The starting design was a 93-residue minibinder that laid its second and third helices across a mostly helical face of the target, a DUF3562 domain-containing protein from Burkholderiaceae. All structures and outcomes here were computed, and none was measured experimentally.

Target sequence: MAEHNAEEIVRAIASDLHMPSETVSKMFSDVWAEFSDGATITDYLPLLVARRVRENLRSNPPSRH

Starting design: NELKRLLLKRAKKLKKILRKGGLSLKEKSKIYFEFLDVIVDYMEENPDDEAAKKIAKIATRAARKLVRAIMSGKSSDALIKIFDELEKELEAN

In silico complex, binder last:
Amino acid sequence: MAEHNAEEIVRAIASDLHMPSETVSKMFSDVWAEFSDGATITDYLPLLVARRVRENLRSNPPSRH
Amino acid sequence: NELKRLLLKRAKKLKKILRKGGLSLKEKSKIYFEFLDVIVDYMEENPDDEAAKKIAKIATRAARKLVRAIMSGKSSDALIKIFDELEKELEAN
């Protein structure tokens, strides 16, 4: 199911960037909704979303502490 | 097909890294991203390449297996096996 794949992707991003999984999960959902609303339908959509989320968080990390 | 060639080349590179062993979770996660970058970069640069769509579908399934195995704590050998299966599947198509 896509839900299991999304969870693992979120955890992989969180591990790579040392970010809380909750932060990554929220952005993943937001970006997924953005592509889905724009009718971006492709077999590699989970990878496209993962790439975008990772890039966004690397460029604009949450400034806490 | 150019995507197939790029994927086979990347799979060989990533398997060499995995064979060294001792990779952390972060390092294995990076392998996942280096693999998916090939798919995303190619398909976004080549939206009209219809032949590549089948190849991208095969590779995306392998990426799903990779991230599942990594986050389940599977060994480097398990990840290498996923790449071996991908290579066989790519060469058959």
């Amino acid at each position: 199911m896509a839900e299991h794949n999304a969870e693992e992707i979120v955890r992989a991003i969180a591990s790579d960037l040392h970010m809380p999984s909750e932060t990554v999960s929220k952005m993943f959902s937001d970006v997924w909704a953005e592509f889905s609303d724009g009718a971006t339908i492709t077999d590699y959509l989970p990878l496209l979303v993962a790439r975008r989320v990772r890039e966004n968080l690397r460029s604009n990390p949450p400034s806490r502490h | 097909n150019e995507l197939k060639r790029l994927l086979l080349k990347r799979a060989k590179k990533l398997k060499k890294i995995l064979r060294k062993g001792g990779l952390s979770l972060k390092e294995k996660s990076k392998i996942y991203f280096e693999f998916l970058d090939v798919i995303v970069d190619y398909m976004e640069e080549n939206p009209d390449d219809e032949a590549a769509k089948k190849i991208a579908k095969i590779a995306t399934r392998a990426a799903r297996k990779l991230v599942r195995a990594i986050m389940s704590g599977k060994s480097s050998d398990a990840l290498i096996k996923i790449f071996d299966e991908l290579e066989k599947e790519l060469e058959a198509n």

On binder helix 2, Phe33 lay against target Ala12, Ile13, Asp16 and Arg54, while Asp37 and Asp41 formed salt bridges with target Arg51. Helix 3 ran along target Asn5, Glu8, Ile9, Arg11 and Ala12. Side chains from both helices surrounded target Leu47.

## Variant 1

K26I, D37N and R64Y replaced, respectively, a hydrogen-bond partner of target His18, a salt-bridge partner of target Arg51 and a neighbor of target Asn5. The calculation strongly disfavored the variant. No reliable complex emerged, possibly because two polar interactions were compromised at once.

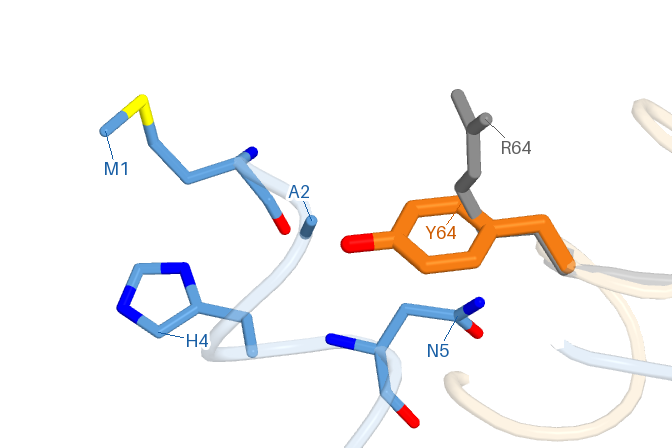
R64Y is overlaid on the earlier pose near target Met1, Ala2, His4 and Asn5, with the old side chain gray, the new one orange and target residues blue. Only one of the repeated predictions is pictured each time, with dashes for its possible hydrogen bonds; a bond that most other predictions lack is treated as absent in the text.

## Variant 2

K26Q changed the lysine beside target Asp16 and His18, and R64F the arginine against target Asn5. Predicted binding was essentially unchanged, so neither was kept. Gln26 retained the hydrogen bond to target His18 and added one to the backbone of target Asp16, while Phe64 also reached target Pro46. The extra contacts brought no evident benefit.

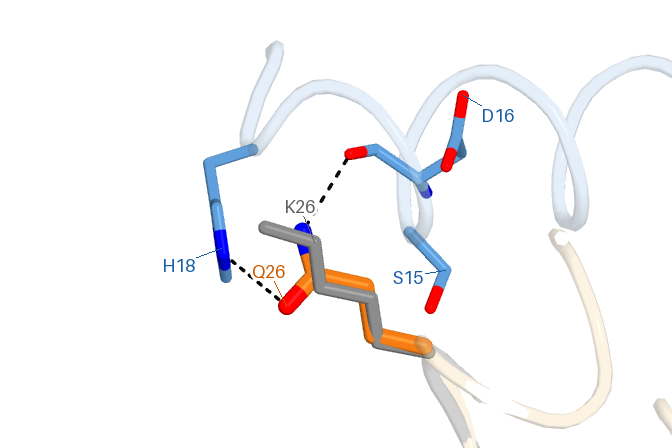
K26Q is shown with target Ser15, Asp16 and His18.

## Variant 3

I39R altered an isoleucine resting on target Tyr44 and Leu47, and R64V shortened the side chain at target Asn5. By the model, this variant was far less likely to bind. Its placement was uncertain, but a charge in that hydrophobic patch was a plausible cost.

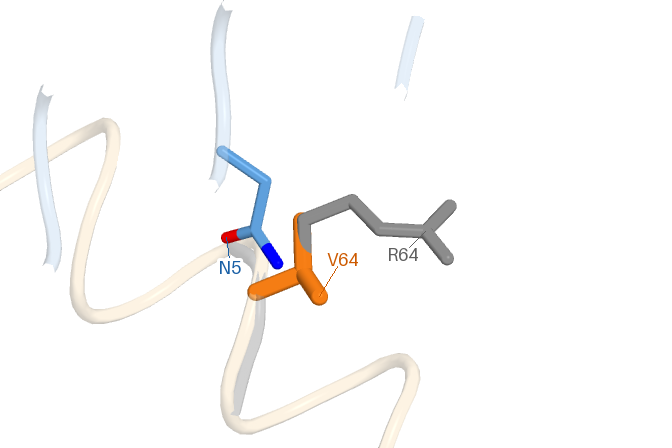
R64V is overlaid on the earlier pose beside target Asn5.

## Variant 4

K30A, L36Q and V67D came together. Lys30 had grazed target Asp16, Leu36 had met target Leu47, and Val67 had lain against target Glu8 and Ile9. The set was predicted to weaken binding greatly and gave no dependable structure. Two nonpolar contacts had become polar, and Asp67 may have repelled target Glu8.

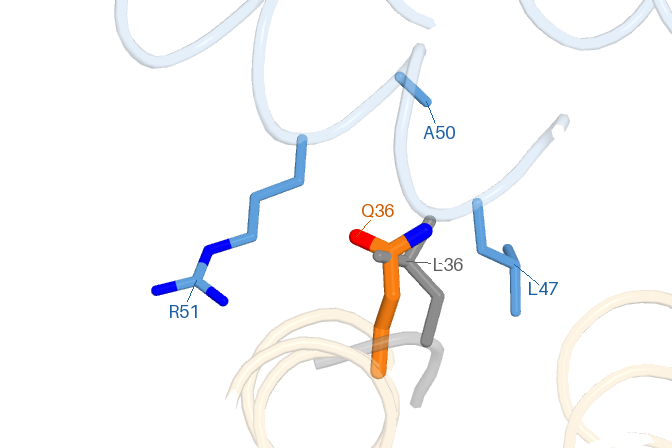
L36Q is shown with target Leu47, Ala50 and Arg51.

## Variant 5

F33H exchanged the ring lying on target Ala12, Ile13, Asp16 and Arg54, and L36M the leucine on target Leu47. The pair was heavily disfavored, and the calculation settled on no clear arrangement. The smaller, more polar histidine may have covered the site poorly.

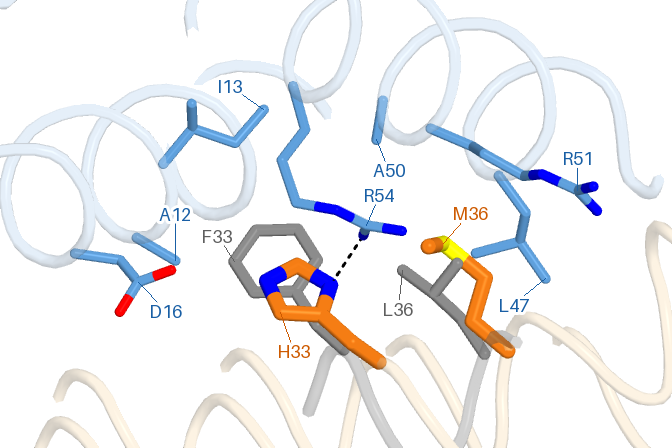
F33H and L36M are shown with target Ala12, Ile13, Asp16, Leu47 and Arg54.

## Variant 6

F33Y added a hydroxyl to the same ring, while V40M lengthened a side chain touching target Leu47, Leu48 and Arg51. Binding became much less likely, by the model. With no trustworthy complex to inspect, crowding at either position remained a conjecture.

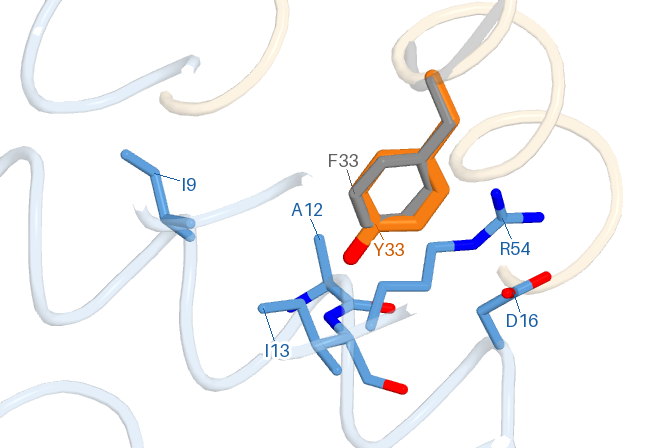
F33Y is overlaid on the earlier pose among target Ile9, Ala12, Ile13, Asp16 and Arg54.

## Variant 7

L25A, D37G and E44S trimmed a leucine on target Ser15, the aspartate paired with target Arg51, and a glutamate brushing target Tyr44 and Leu48. Predicted binding fell steeply, and the binder could not be placed reliably. Glycine could form no salt bridge and may also have destabilized helix 2.

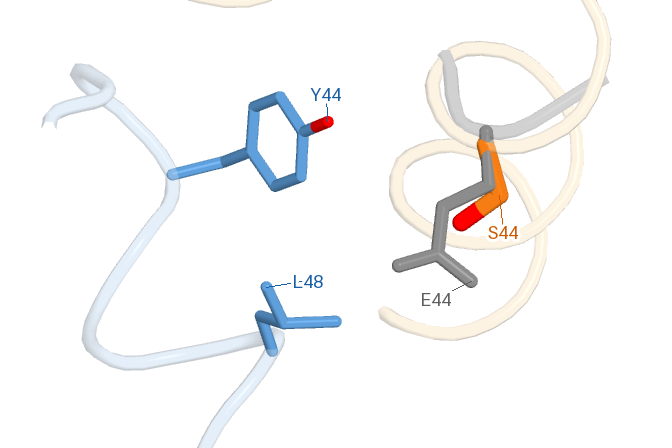
E44S is overlaid on the earlier pose beside target Tyr44 and Leu48.

## Variant 8

K26Q, beside target Asp16 and His18, was combined with R68H, where arginine had rested on target Glu8. The calculation favored this variant, which became the working design. Gln26 again hydrogen-bonded to target His18 and the Asp16 backbone, and His68 gained a hydrogen bond to target Glu8. Since K26Q had brought no gain alongside R64F, the histidine may have mattered, although it was never tested alone.

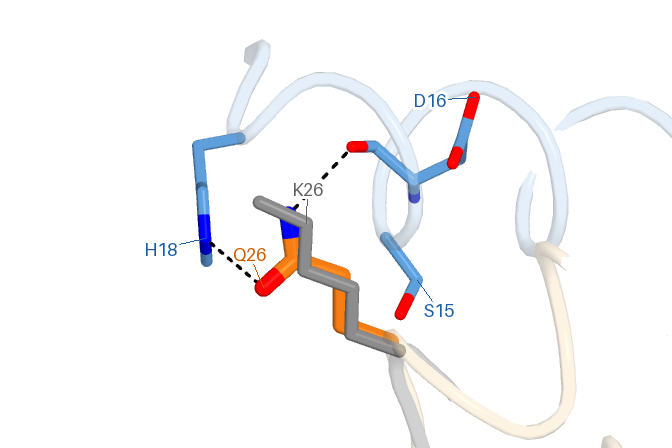
K26Q is shown beside target Ser15, Asp16 and His18.

## Variant 9

K30R changed the lysine at the edge of target Asp16, and L36S a leucine that now touched target Leu47 and Arg51. Together they were predicted to strengthen binding, and both were carried forward. Arg30 formed a salt bridge with target Asp16, Ser36 still met target Leu47, and binder Asp37 gained a second bridge, to target Arg54. Better charge pairing probably outweighed the lost hydrophobic bulk.

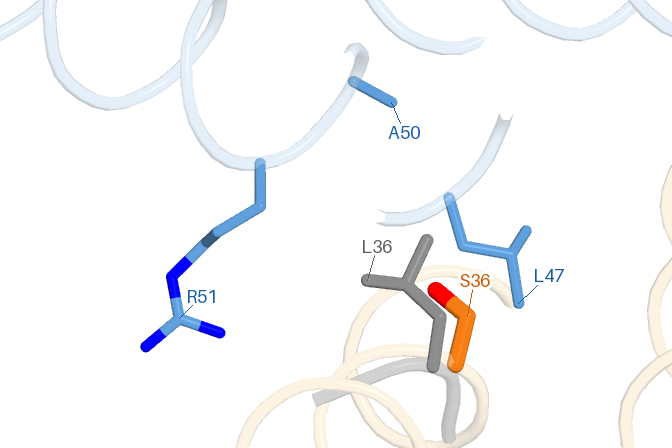
L36S is shown with target Leu47, Ala50 and Arg51.

## Variant 10

Q26S shortened the glutamine spanning target Ser15, Asp16 and His18, while M43L and A63F altered contacts with target Tyr44 and Leu47, respectively. The variant was far less likely to bind than the working design, by the model. Ser26 hydrogen-bonded only to target Ser15. Leu43 and Phe63 kept their partners, but binder Ile39 and Glu44 lost interactions with target Tyr44, perhaps because the bulky Phe63 shifted the packing.

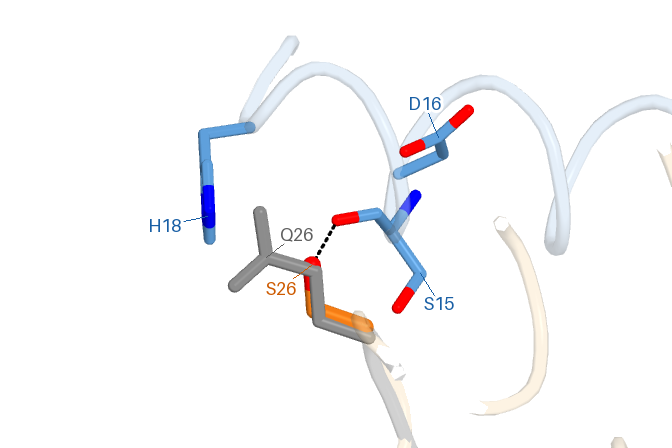
Q26S is shown with target Ser15, Asp16 and His18.

## Variant 11

F33L removed the ring over target Ala12 and Ile13, and D37S the carboxylate bridging target Arg51 and Arg54. The calculation disfavored the pair by a wide margin and yielded no convincing complex. The loss of aromatic packing, of charge pairing, or of both could account for this.

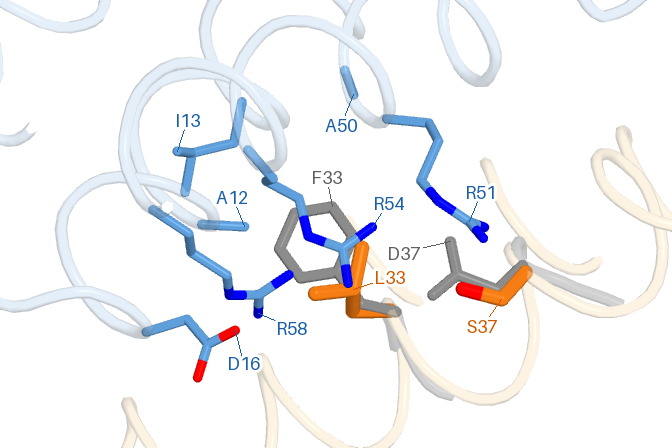
F33L and D37S are overlaid on the earlier pose near target Ala12, Ile13, Asp16, Arg51 and Arg54.

## Variant 12

L25I, D37V and I39Y changed the residues facing target Ser15, the target Arg51 and Arg54 pair, and the target Tyr44 and Leu47 patch. Much weaker binding was predicted, with the orientation left unresolved. Valine could not pair with the arginines, and the tyrosine may have been too large.

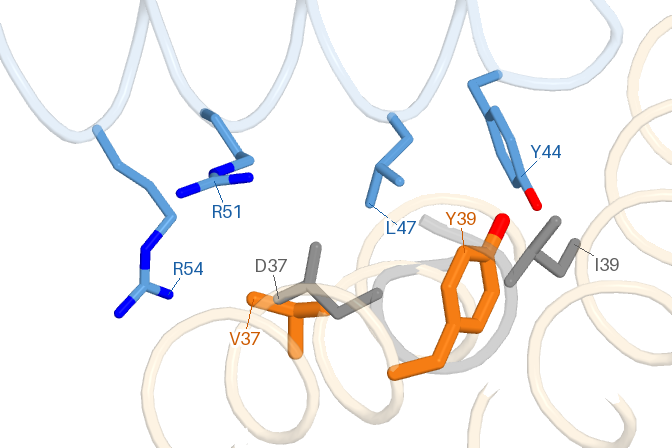
D37V and I39Y are shown with target Tyr44, Leu47, Arg51 and Arg54.

## Variant 13

M43L and R64K were conservative changes at residues touching target Tyr44 and Asn5, respectively. The model rated the variant less likely to bind. Both contacts persisted, but binder Glu44 traded its hydrogen bond to target Tyr44 for a salt bridge with target Arg51, and binder Ile39 and Lys57 lost target Leu47 and Asp43. With packing also gained on target Tyr44, the contacts offered no clear explanation.

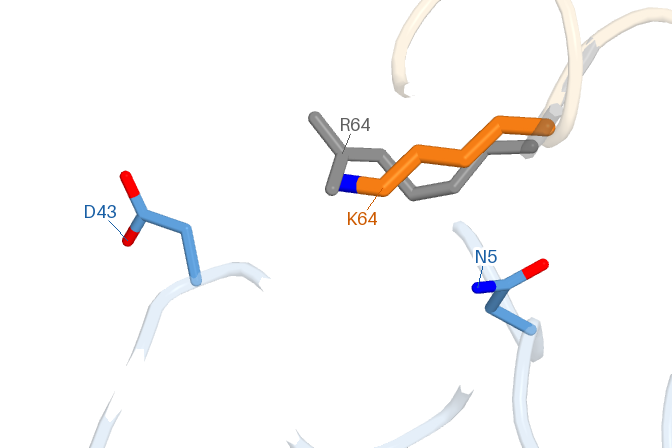
R64K is shown with target Asn5 and Asp43.

## Variant 14

N1M, Y32F and R64F were introduced together. Binder Asn1 had made no lasting target contact, Tyr32 had skimmed target Ile9, Ala12 and Leu47, and Arg64 had touched target Asn5. Favored by the calculation, all three entered the working design. Phe32 settled against target Ile9 and Leu47, and Phe64 against target Asn5, Pro46 and Leu47, while binder Met1 stayed uninvolved. Fuller hydrophobic cover of target Leu47 was the likely benefit, though R64F had given no gain in variant 2.

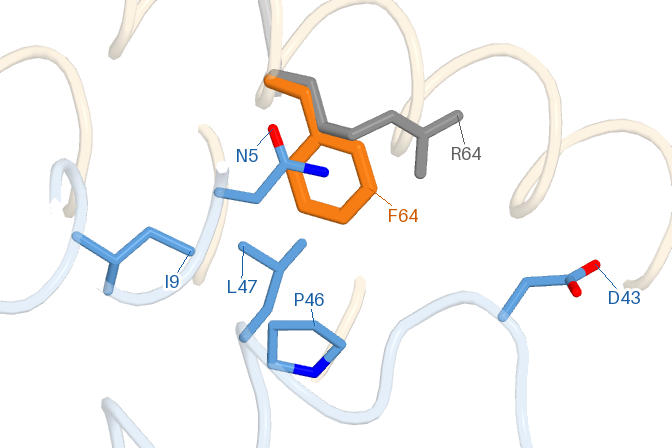
R64F is shown with target Asn5, Ile9, Asp43, Pro46 and Leu47.

## Variant 15

R30E reversed the charge paired with target Asp16, and F33E replaced the ring on target Ala12, Ile13, Asp16 and Arg54. The changes were predicted to weaken binding. Glu30 made no stable contact, and Glu33 sat near the like charge of target Asp16. Its salt bridges with target Arg54 and Arg58 may explain why the loss was milder than in other variants that replaced Phe33.

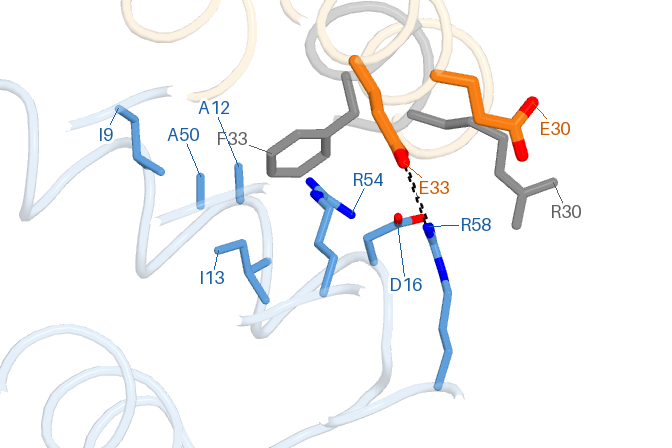
F33E and R30E are shown with target Ala12, Ile13, Asp16, Arg54 and Arg58.

## Variant 16

S29D changed a serine against target Ala12 and Asp16, and V67Y the valine on target Glu8 and Ile9. By the model, binding was far less likely, and no well-defined complex formed. Asp29 may have repelled target Asp16, and Tyr67 may have overfilled its site.

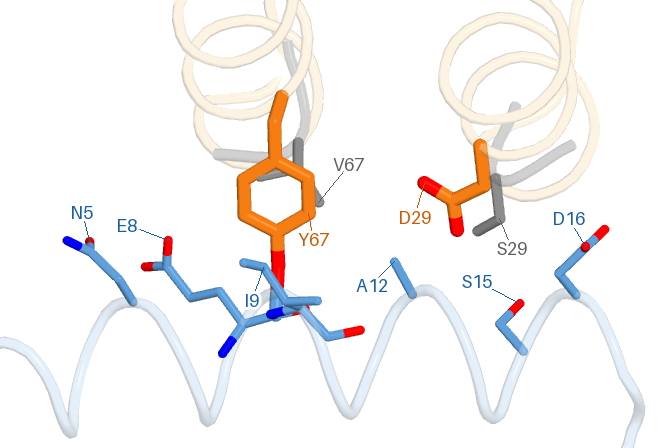
V67Y and S29D are shown with target Glu8, Ile9, Ala12 and Asp16.

## Final design

Variant 14 was the best overall and, by the model, far more likely to bind than the starting design. It carried N1M, K26Q, K30R, Y32F, L36S, R64F and R68H.

Final sequence: MELKRLLLKRAKKLKKILRKGGLSLQEKSRIFFEFSDVIVDYMEENPDDEAAKKIAKIATRAAFKLVHAIMSGKSSDALIKIFDELEKELEAN

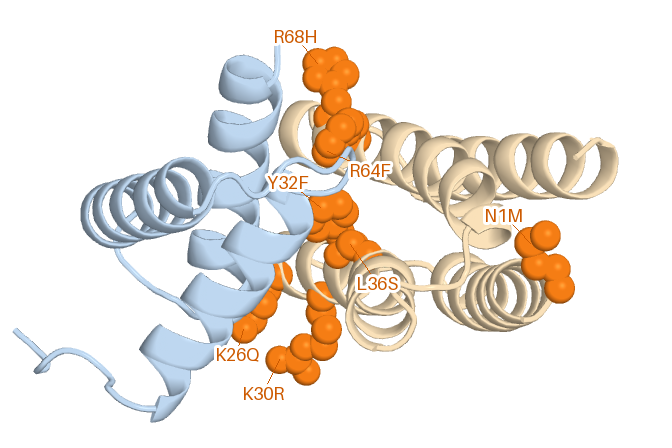
The final complex is shown with the target pale blue, the binder pale orange and side chains differing from the start as orange spheres.

The predictions favored a hydrophobic center edged by matched polar groups, although every variant combined changes and individual roles were therefore inferred. At the center, binder Phe32, Val40, Ala63 and Phe64 enclosed target Leu47, with serine sufficient at position 36. Binder Phe33 covered target Ala12 and Ile13, Val67 met target Ile9, and Ile39 and Met43 flanked target Tyr44. At the edge, the favored design placed acids at positions 37 and 41 opposite the target arginines, Arg30 opposite target Asp16, and the hydrogen-bonding Gln26 and His68 beside target His18 and Glu8.

Every variant that replaced binder Phe33, Asp37, Ile39, Met43 or Val67 was disfavored. The predictions also argued against acidic side chains near target Asp16 and added bulk at binder positions 40 and 63.